# Reshaping a nanobody against the kinase toxin HipA

A leucine in a loop of the serine/threonine-protein kinase toxin HipA is the focus of this site, ringed by side chains of the starting nanobody. All structures and binding effects described here are computed, and none is measured.

Target sequence: MKTAYVYMHDYFAGILTETDDGYVFSYDPDYLKSENAEPVSLTLPLLDKTYKSKVLFPFFDGLIPEGWLLDIVKKNWRYEYDIRDRMSLLMVCCKDCIGAVSIQADKKEADEVYK

Starting nanobody: QVQLQESGGGLVAAGGSLRLSCAASGNISNIYATGWYRQAPGKERELVASIYSDGSTYYADSVKGRFTISRDNAKNTVYLAMASLKPEDTAVYYCAAYKAESSGNIIIIDDLGTYWGQGTQVTVSS

Co-folded model of the target and the binder:
């Protein structure tokens, strides 16, 4: 089971979890109450709900580089990464994503950076 | 599979109004959300407004008070009424829709990703 900490504009927004049955996303309660909260995407509105999907949610999957750009990333991180492991690719490739969203593998490490 | 067809774009003077339409056809059961994205040249695509199956709505800060999203279930059509248009609103507007099921506190996404229209150009002259 893998857990990713999702940040919007450097604010902690929610948790993405990979389970045996798929993926689970939910917003952090404090984020939902904030004045500056933005939904991650159309499919993930700002609701106190649990979102489930059998495949990685399209918004997050779309952050992963494709084609020969992905080949470059895999070469830099060694070939032990499985292309089918979308969650691991997301957490490796998107720590410093361009745009509003970043993905962190460790909440404690992320808190030290964004504090 | 869902097919989305946008209409209502065009050229309008600043301060003017337009109404975009997004007509859905095909297998349209379980559409959970329909919304509008826009993309100006050289900029990222941004979510402008959305309407959900329970009737709730979302608006980006840049359009609050000026844009209204609505739905006509009889026509399977979602509208974006745009008023007090500014040159900054110039973009290609894309309709998008997503299927999901609600079960208590859980939203289950059991279909392939987001369905997209082809886009409609909105140009606001100064």
């Amino acid at each position: 089971m893998k857990t990713a900490y999702v940040y919007m504009h450097d604010y902690f927004a929610g948790i993405l979890t990979e389970t045996d049955d798929g993926y689970v996303f939910s917003y952090d309660p404090d984020y939902l109450k904030s004045e500056n909260a933005e939904p991650v995407s159309l499919t993930l509105p700002l609701l106190d709900k649990t979102y489930k999907s059998k495949v990685l949610f399209p918004f997050f999957d779309g952050l992963i580089p494709e084609g020969w750009l992905l080949d470059i990333v895999k070469k830099n991180w060694r070939y032990e990464y499985d292309i089918r492991d979308r969650m691991s690719l997301l957490m490796v490739c998107c720590k410093d994503c361009i745009g509003a969203v970043s993905i962190q593998a460790d909440k404690k490490e992320a808190d030290e950076v964004y504090k | 599979q869902v097919q989305l067809q946008e209409s209502g774009g065009g050229l309008v003077a600043a301060g003017g109004s337009l109404r975009l339409s997004c007509a859905a056809s095909g297998n349209i059961s379980n559409i959970y959300a329909t919304g509008w994205y826009r993309q100006a040249p050289g900029k990222e695509r941004e979510l402008v407004a959305s309407i959900y199956s329970d009737g709730s709505t979302y608006y980006a800060d840049s359009v609050k008070g000026r844009f209204t999203i609505s739905r006509d279930n009889a026509k399977n059509t979602v509208y974006l009424a745009m008023a007090s248009l500014k040159p900054e609103d110039t973009a290609v507007y894309y309709c998008a829709a997503y299927k999901a099921e609600s079960s208590g506190n859980i939203i289950i996404i059991d279909d392939l990703g987001t369905y997209w229209g082809q886009g409609t150009q909105v140009t606001v002259s100064s």

Numbering is sequential along each chain and follows no antibody scheme. The leucine is target L42, met by binder A33, Y37, L47 and Y52. Nearby, the nanobody's CDR3 pairs backbone to backbone with the target strand at T50 and K52. Every mutation is in the binder, and each mutant is compared with the template, the best design so far.

## CDR3 beside the target strand

I108Y is predicted to be harmless, without a real gain. In CDR3, the isoleucine only grazes target K52, whereas tyrosine rests against it, and binder Y98 gains hydrogen bonds to the backbone of target L42 and T43. These additions do not show in the outcome, and the template stays.

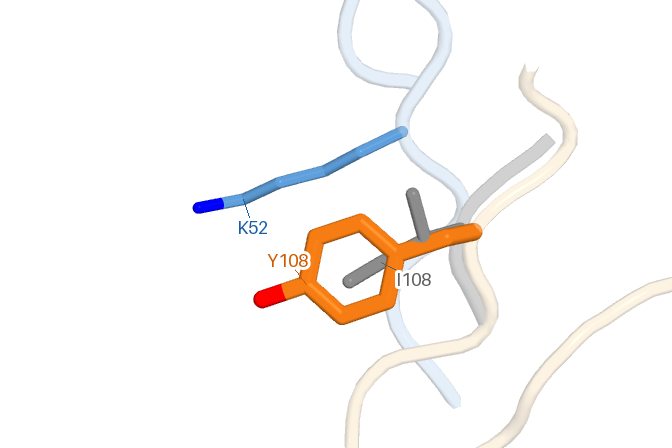
I108Y near target K52, with the old side chain gray, the new one orange and target residues blue. In every panel, a dashed line is a polar contact in that particular model; a bond that most other predictions lack is treated as absent in the text.

A97L+I108T leaves the modelled interaction about as strong as before and is not kept. In CDR3, L97 loses alanine's faint contact with target L42, and T108 remains at the fringe of target K52. Position 108 seems tolerant.

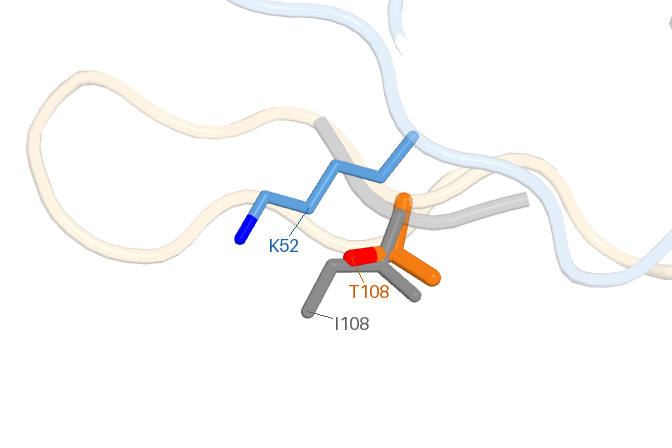
I108T beside target K52.

## Along the target loop and the strand edge

Y52A+A96M+I106W is predicted to destabilize the complex, and its pose is uncertain. The template's CDR2 residue Y52 hydrogen-bonds to the backbone of target L42 and covers P45. Alanine cannot make that bond, while the CDR3 mutations add bulk near target L42 and K52. Any of these could be responsible.

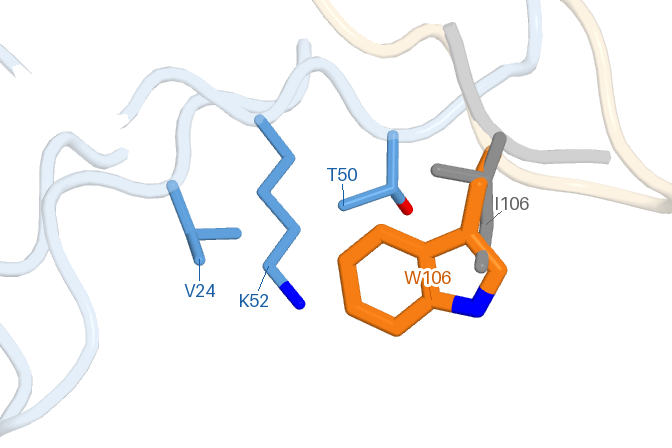
I106W with target V24, T50 and K52.

With Y52F alone, the modelled interaction gets weaker and no reliable placement emerges. Phenylalanine keeps the ring but lacks the hydroxyl, suggesting that the bond to the target L42 backbone matters in this pose.

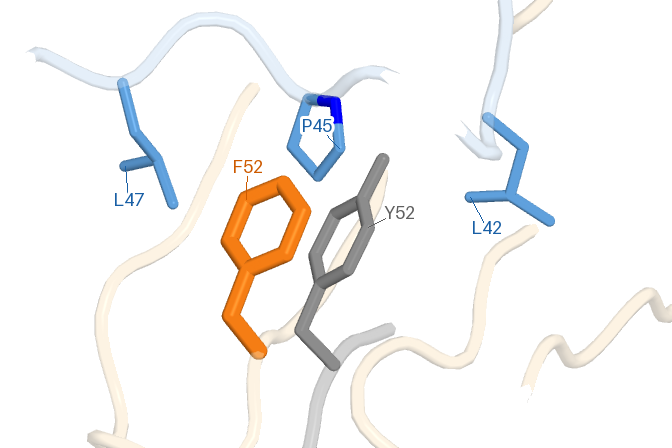
Y52F with target L42, P45 and L47.

Y32D+I108S is predicted to be harmful, leaving the binding geometry unresolved. In CDR1, a ring lying against target P45 becomes a short, charged side chain, a poor match for proline. Given the tolerance seen at 108, Y32D is the likelier cause, though it is not isolated.

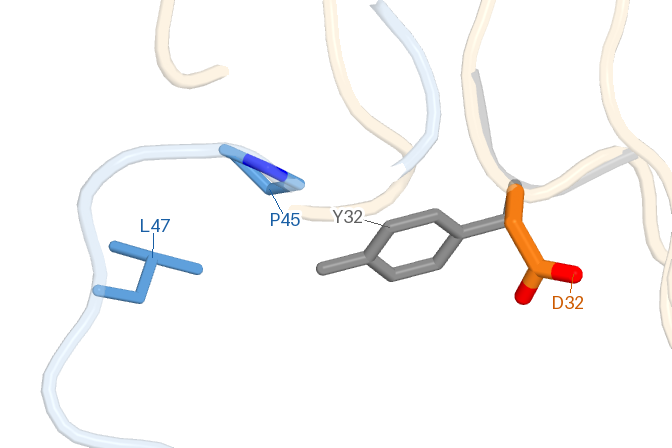
Y32D, laid onto the template's pose, with target P45 and L47.

The modelled interface also deteriorates with G35P+I106P, which cannot be positioned with confidence. G35 in CDR1 brushes target L42, and I106 leans on target K52. Proline restricts the backbone and removes its amide hydrogen, so either mutation might distort the binding surface.

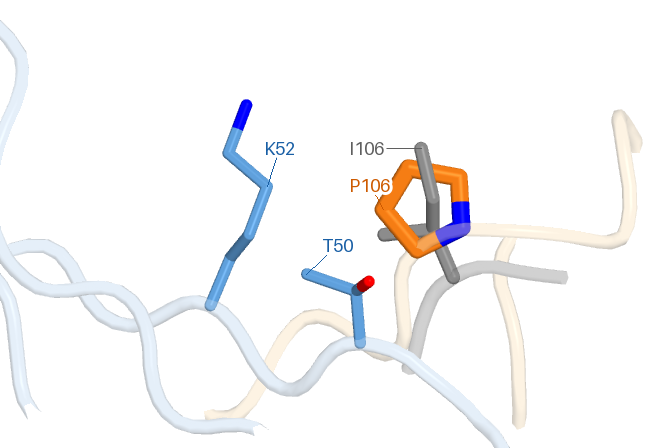
I106P next to target T50 and K52.

Y58R+Y98W+G113V is predicted to destabilize the complex and gives no dependable pose. It replaces the CDR2 ring on target P39 with a charged chain, enlarges the CDR3 ring on target T43, and fills out a glycine near target P58. Their effects cannot be separated.

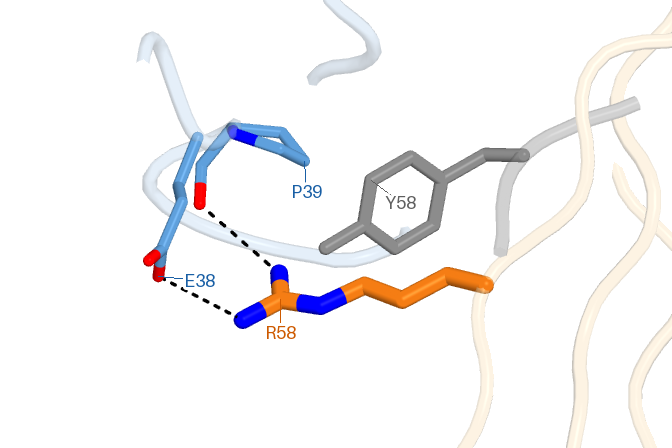
Y58R near target E38 and P39.

N105D makes little predicted difference, although its pose is doubtful. This CDR3 asparagine bonds to target T50 through its backbone, which aspartate could in principle do too. The starting design remains the template.

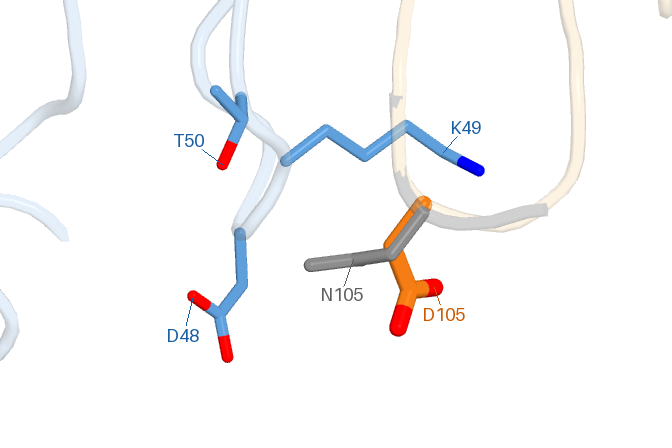
N105D with target D48, K49 and T50.

## CDR2 and CDR3 at the flanks of the site

S56K+I108Y+T114V is predicted to stabilize the complex and becomes the template. In CDR2, S56 has no lasting target contact, but the longer lysine hydrogen-bonds to the backbone of target L32, in a helix. Y108 lies against target K52, and V114 in CDR3 gives up a marginal contact with target T43.

The pose also shifts. Binder Y32 now bonds to the target T43 backbone and touches target L47, while binder A33 meets target P45. The hydrogen bonds from binder Y52 to target L42 and from binder G104 to target K49 disappear. Since I108Y alone is neutral, K56 is a plausible contributor, but the gain belongs to the combination.

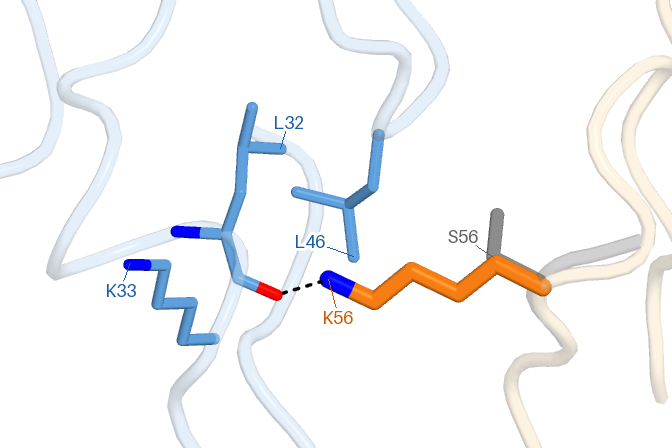
S56K with target L32, K33 and L46, the old binder laid onto the new pose.

Y32F+Y98R makes the modelled interaction much weaker, with no trustworthy pose. F32 lacks the hydroxyl for the new bond to target T43, and R98 puts a charge where a ring meets target L42 and T43. Either could undermine the hold on this loop.

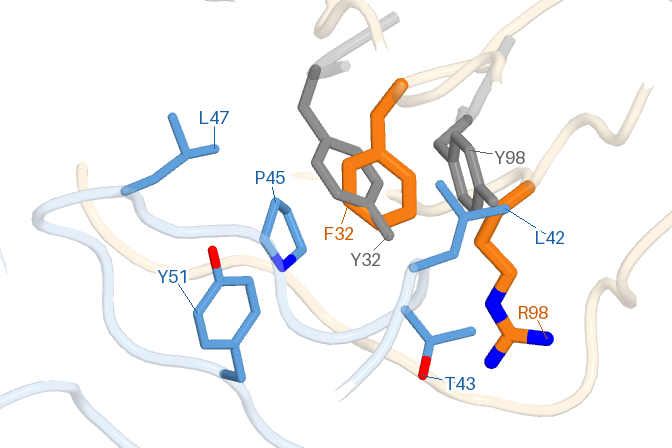
Y32F+Y98R with target L42, T43, P45, L47 and Y51.

With Y58L+I106E, the modelled interface improves greatly, and this mutant is the next template. L58 keeps the contact with target P39 and drops tyrosine's contact with E38. E106 still lies along target K52 but adds a salt bridge to it. That charge pairing is an appealing explanation, although neither mutation is tested alone.

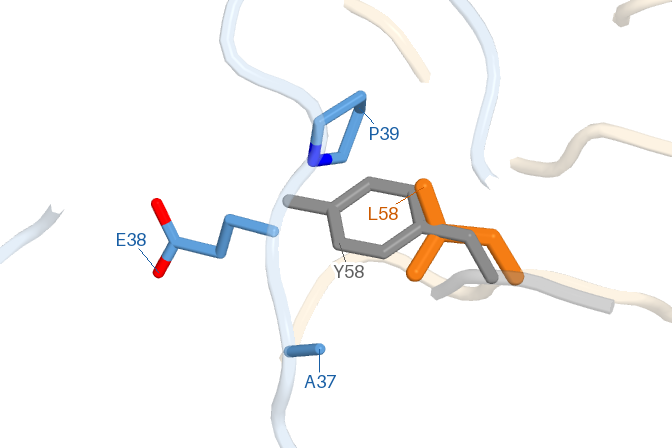
Y58L with target A37, E38 and P39.

L58A+Y98D+N105D is predicted to be very harmful, and its placement is unclear. It trims the side chain on target P39, swaps the ring on target L42 and T43 for a carboxylate, and adds an acid by target K49. N105D was about neutral in the starting design, so suspicion falls on the lost nonpolar surface.

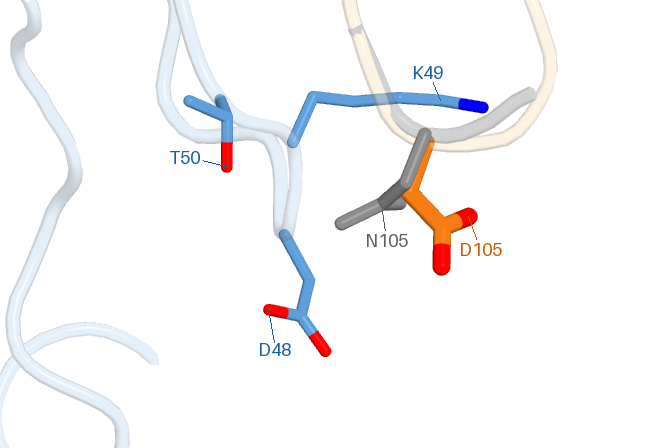
N105D alongside target D48, K49 and T50.

Y98G+E106K is predicted to destabilize the complex severely, and no convincing pose is found. Glycine removes the side chain covering target L42 and T43, while lysine replaces the salt-bridge partner of target K52 with a like charge. Both probably cost something.

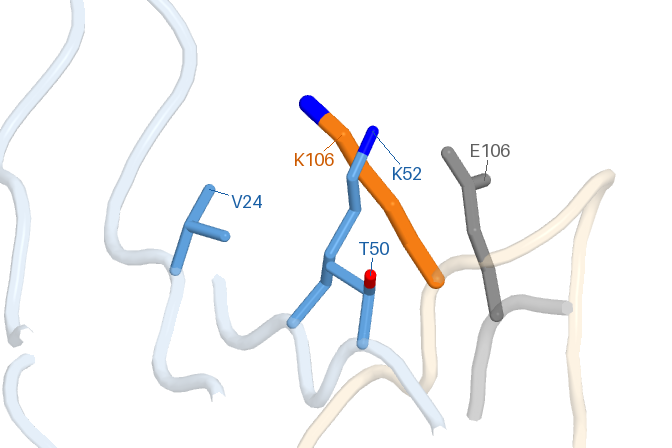
E106K, laid onto the template's pose, with target V24, T50 and K52.

After G104R, the modelled interaction gets far weaker and the geometry becomes uncertain. This CDR3 glycine only skims target K49, so its contacts explain little. The loop may need glycine's flexibility, or arginine may be repelled by the lysine.

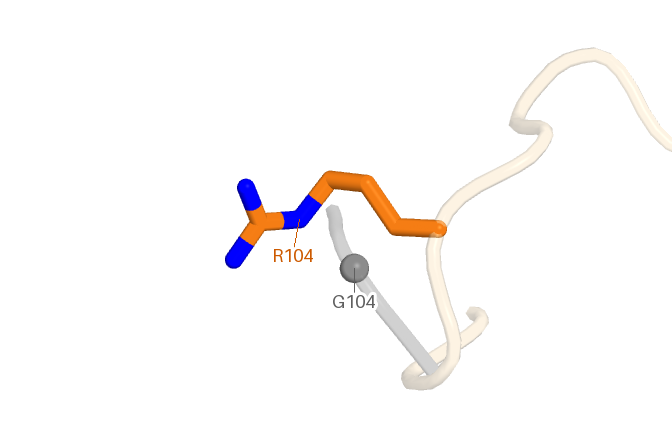
G104R, with no target residue close enough to be drawn.

## The target loop from T43 to L47

The modelled interface deteriorates sharply with Y52V. In the current template, binder Y52 touches target P45, L46 and L47, and the shorter valine no longer reaches L46. Contacts of binder Y98 with target L42 and of binder I109 with target L44 also vanish, suggesting a wider loosening.

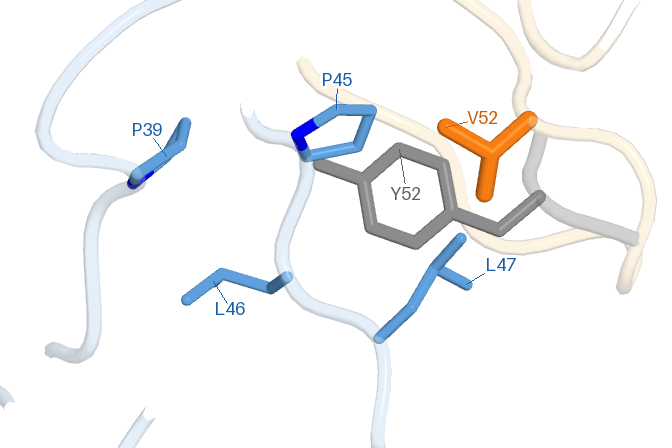
Y52V with target P39, P45, L46 and L47.

A33G+L112N is predicted to be highly harmful and leaves the pose unsettled. It removes the CDR1 methyl group against target P45 and makes the CDR3 leucine on target T43 polar. Both changes plausibly erode close nonpolar contact.

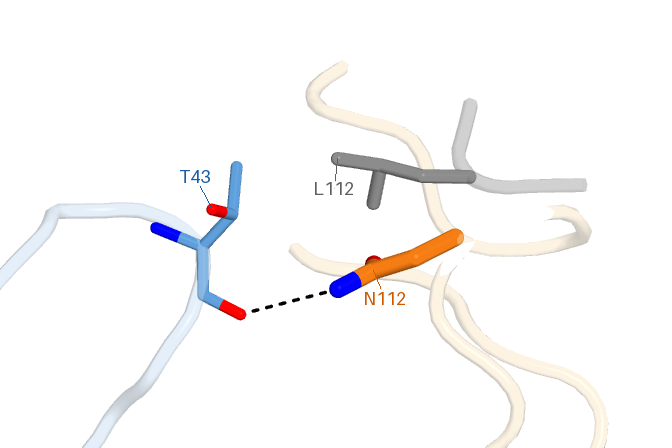
L112N beside target T43.

Y52N is predicted to be helpful and is carried forward. Asparagine keeps the contacts with target P45 and L47 and hydrogen-bonds to the backbone of L46, whose residue binder K56 now also touches. Valine is similar in size but cannot form this bond, so a well-placed polar group appears to matter more here than an aromatic ring.

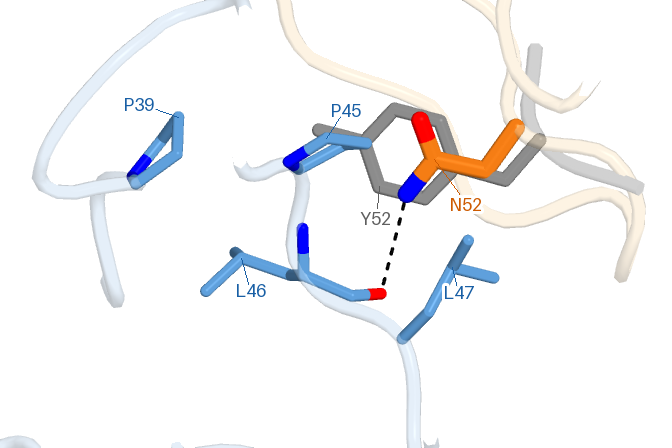
Y52N with target P39, P45, L46 and L47.

## The whole interface

The best design carries Y52N+S56K+Y58L+I106E+I108Y+T114V. It is predicted to bind far better than the start, with moderate confidence in the modelled interface.

Final nanobody: QVQLQESGGGLVAAGGSLRLSCAASGNISNIYATGWYRQAPGKERELVASINSDGKTLYADSVKGRFTISRDNAKNTVYLAMASLKPEDTAVYYCAAYKAESSGNEIYIDDLGVYWGQGTQVTVSS

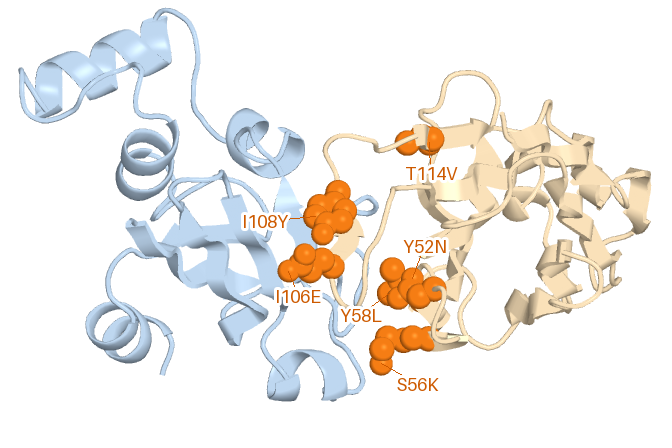
The final complex, with the target pale blue, the binder pale orange and side chains that differ from the start as orange spheres.

The predictions favor a binder that covers the target's nonpolar loop while hydrogen-bonding to its backbone. Binder Y37, L47 and Y98 surround target L42, Y32 and A33 meet target P45, L58 meets target P39, and L112 meets target T43. The backbone bonds come from tyrosine at 32, asparagine at 52 and lysine at 56.

Along the target strand, they favor backbone pairing through binder 105, 107 and 109, with an acid at 106 facing target K52. Position 108 looks more permissive.

They disfavor alanine, phenylalanine or valine at binder 52 and arginine in place of G104. On the weaker evidence of combined mutations, they also argue against replacing Y32 or Y98, shrinking A33 or L58, making L112 polar, and putting proline or lysine at 106.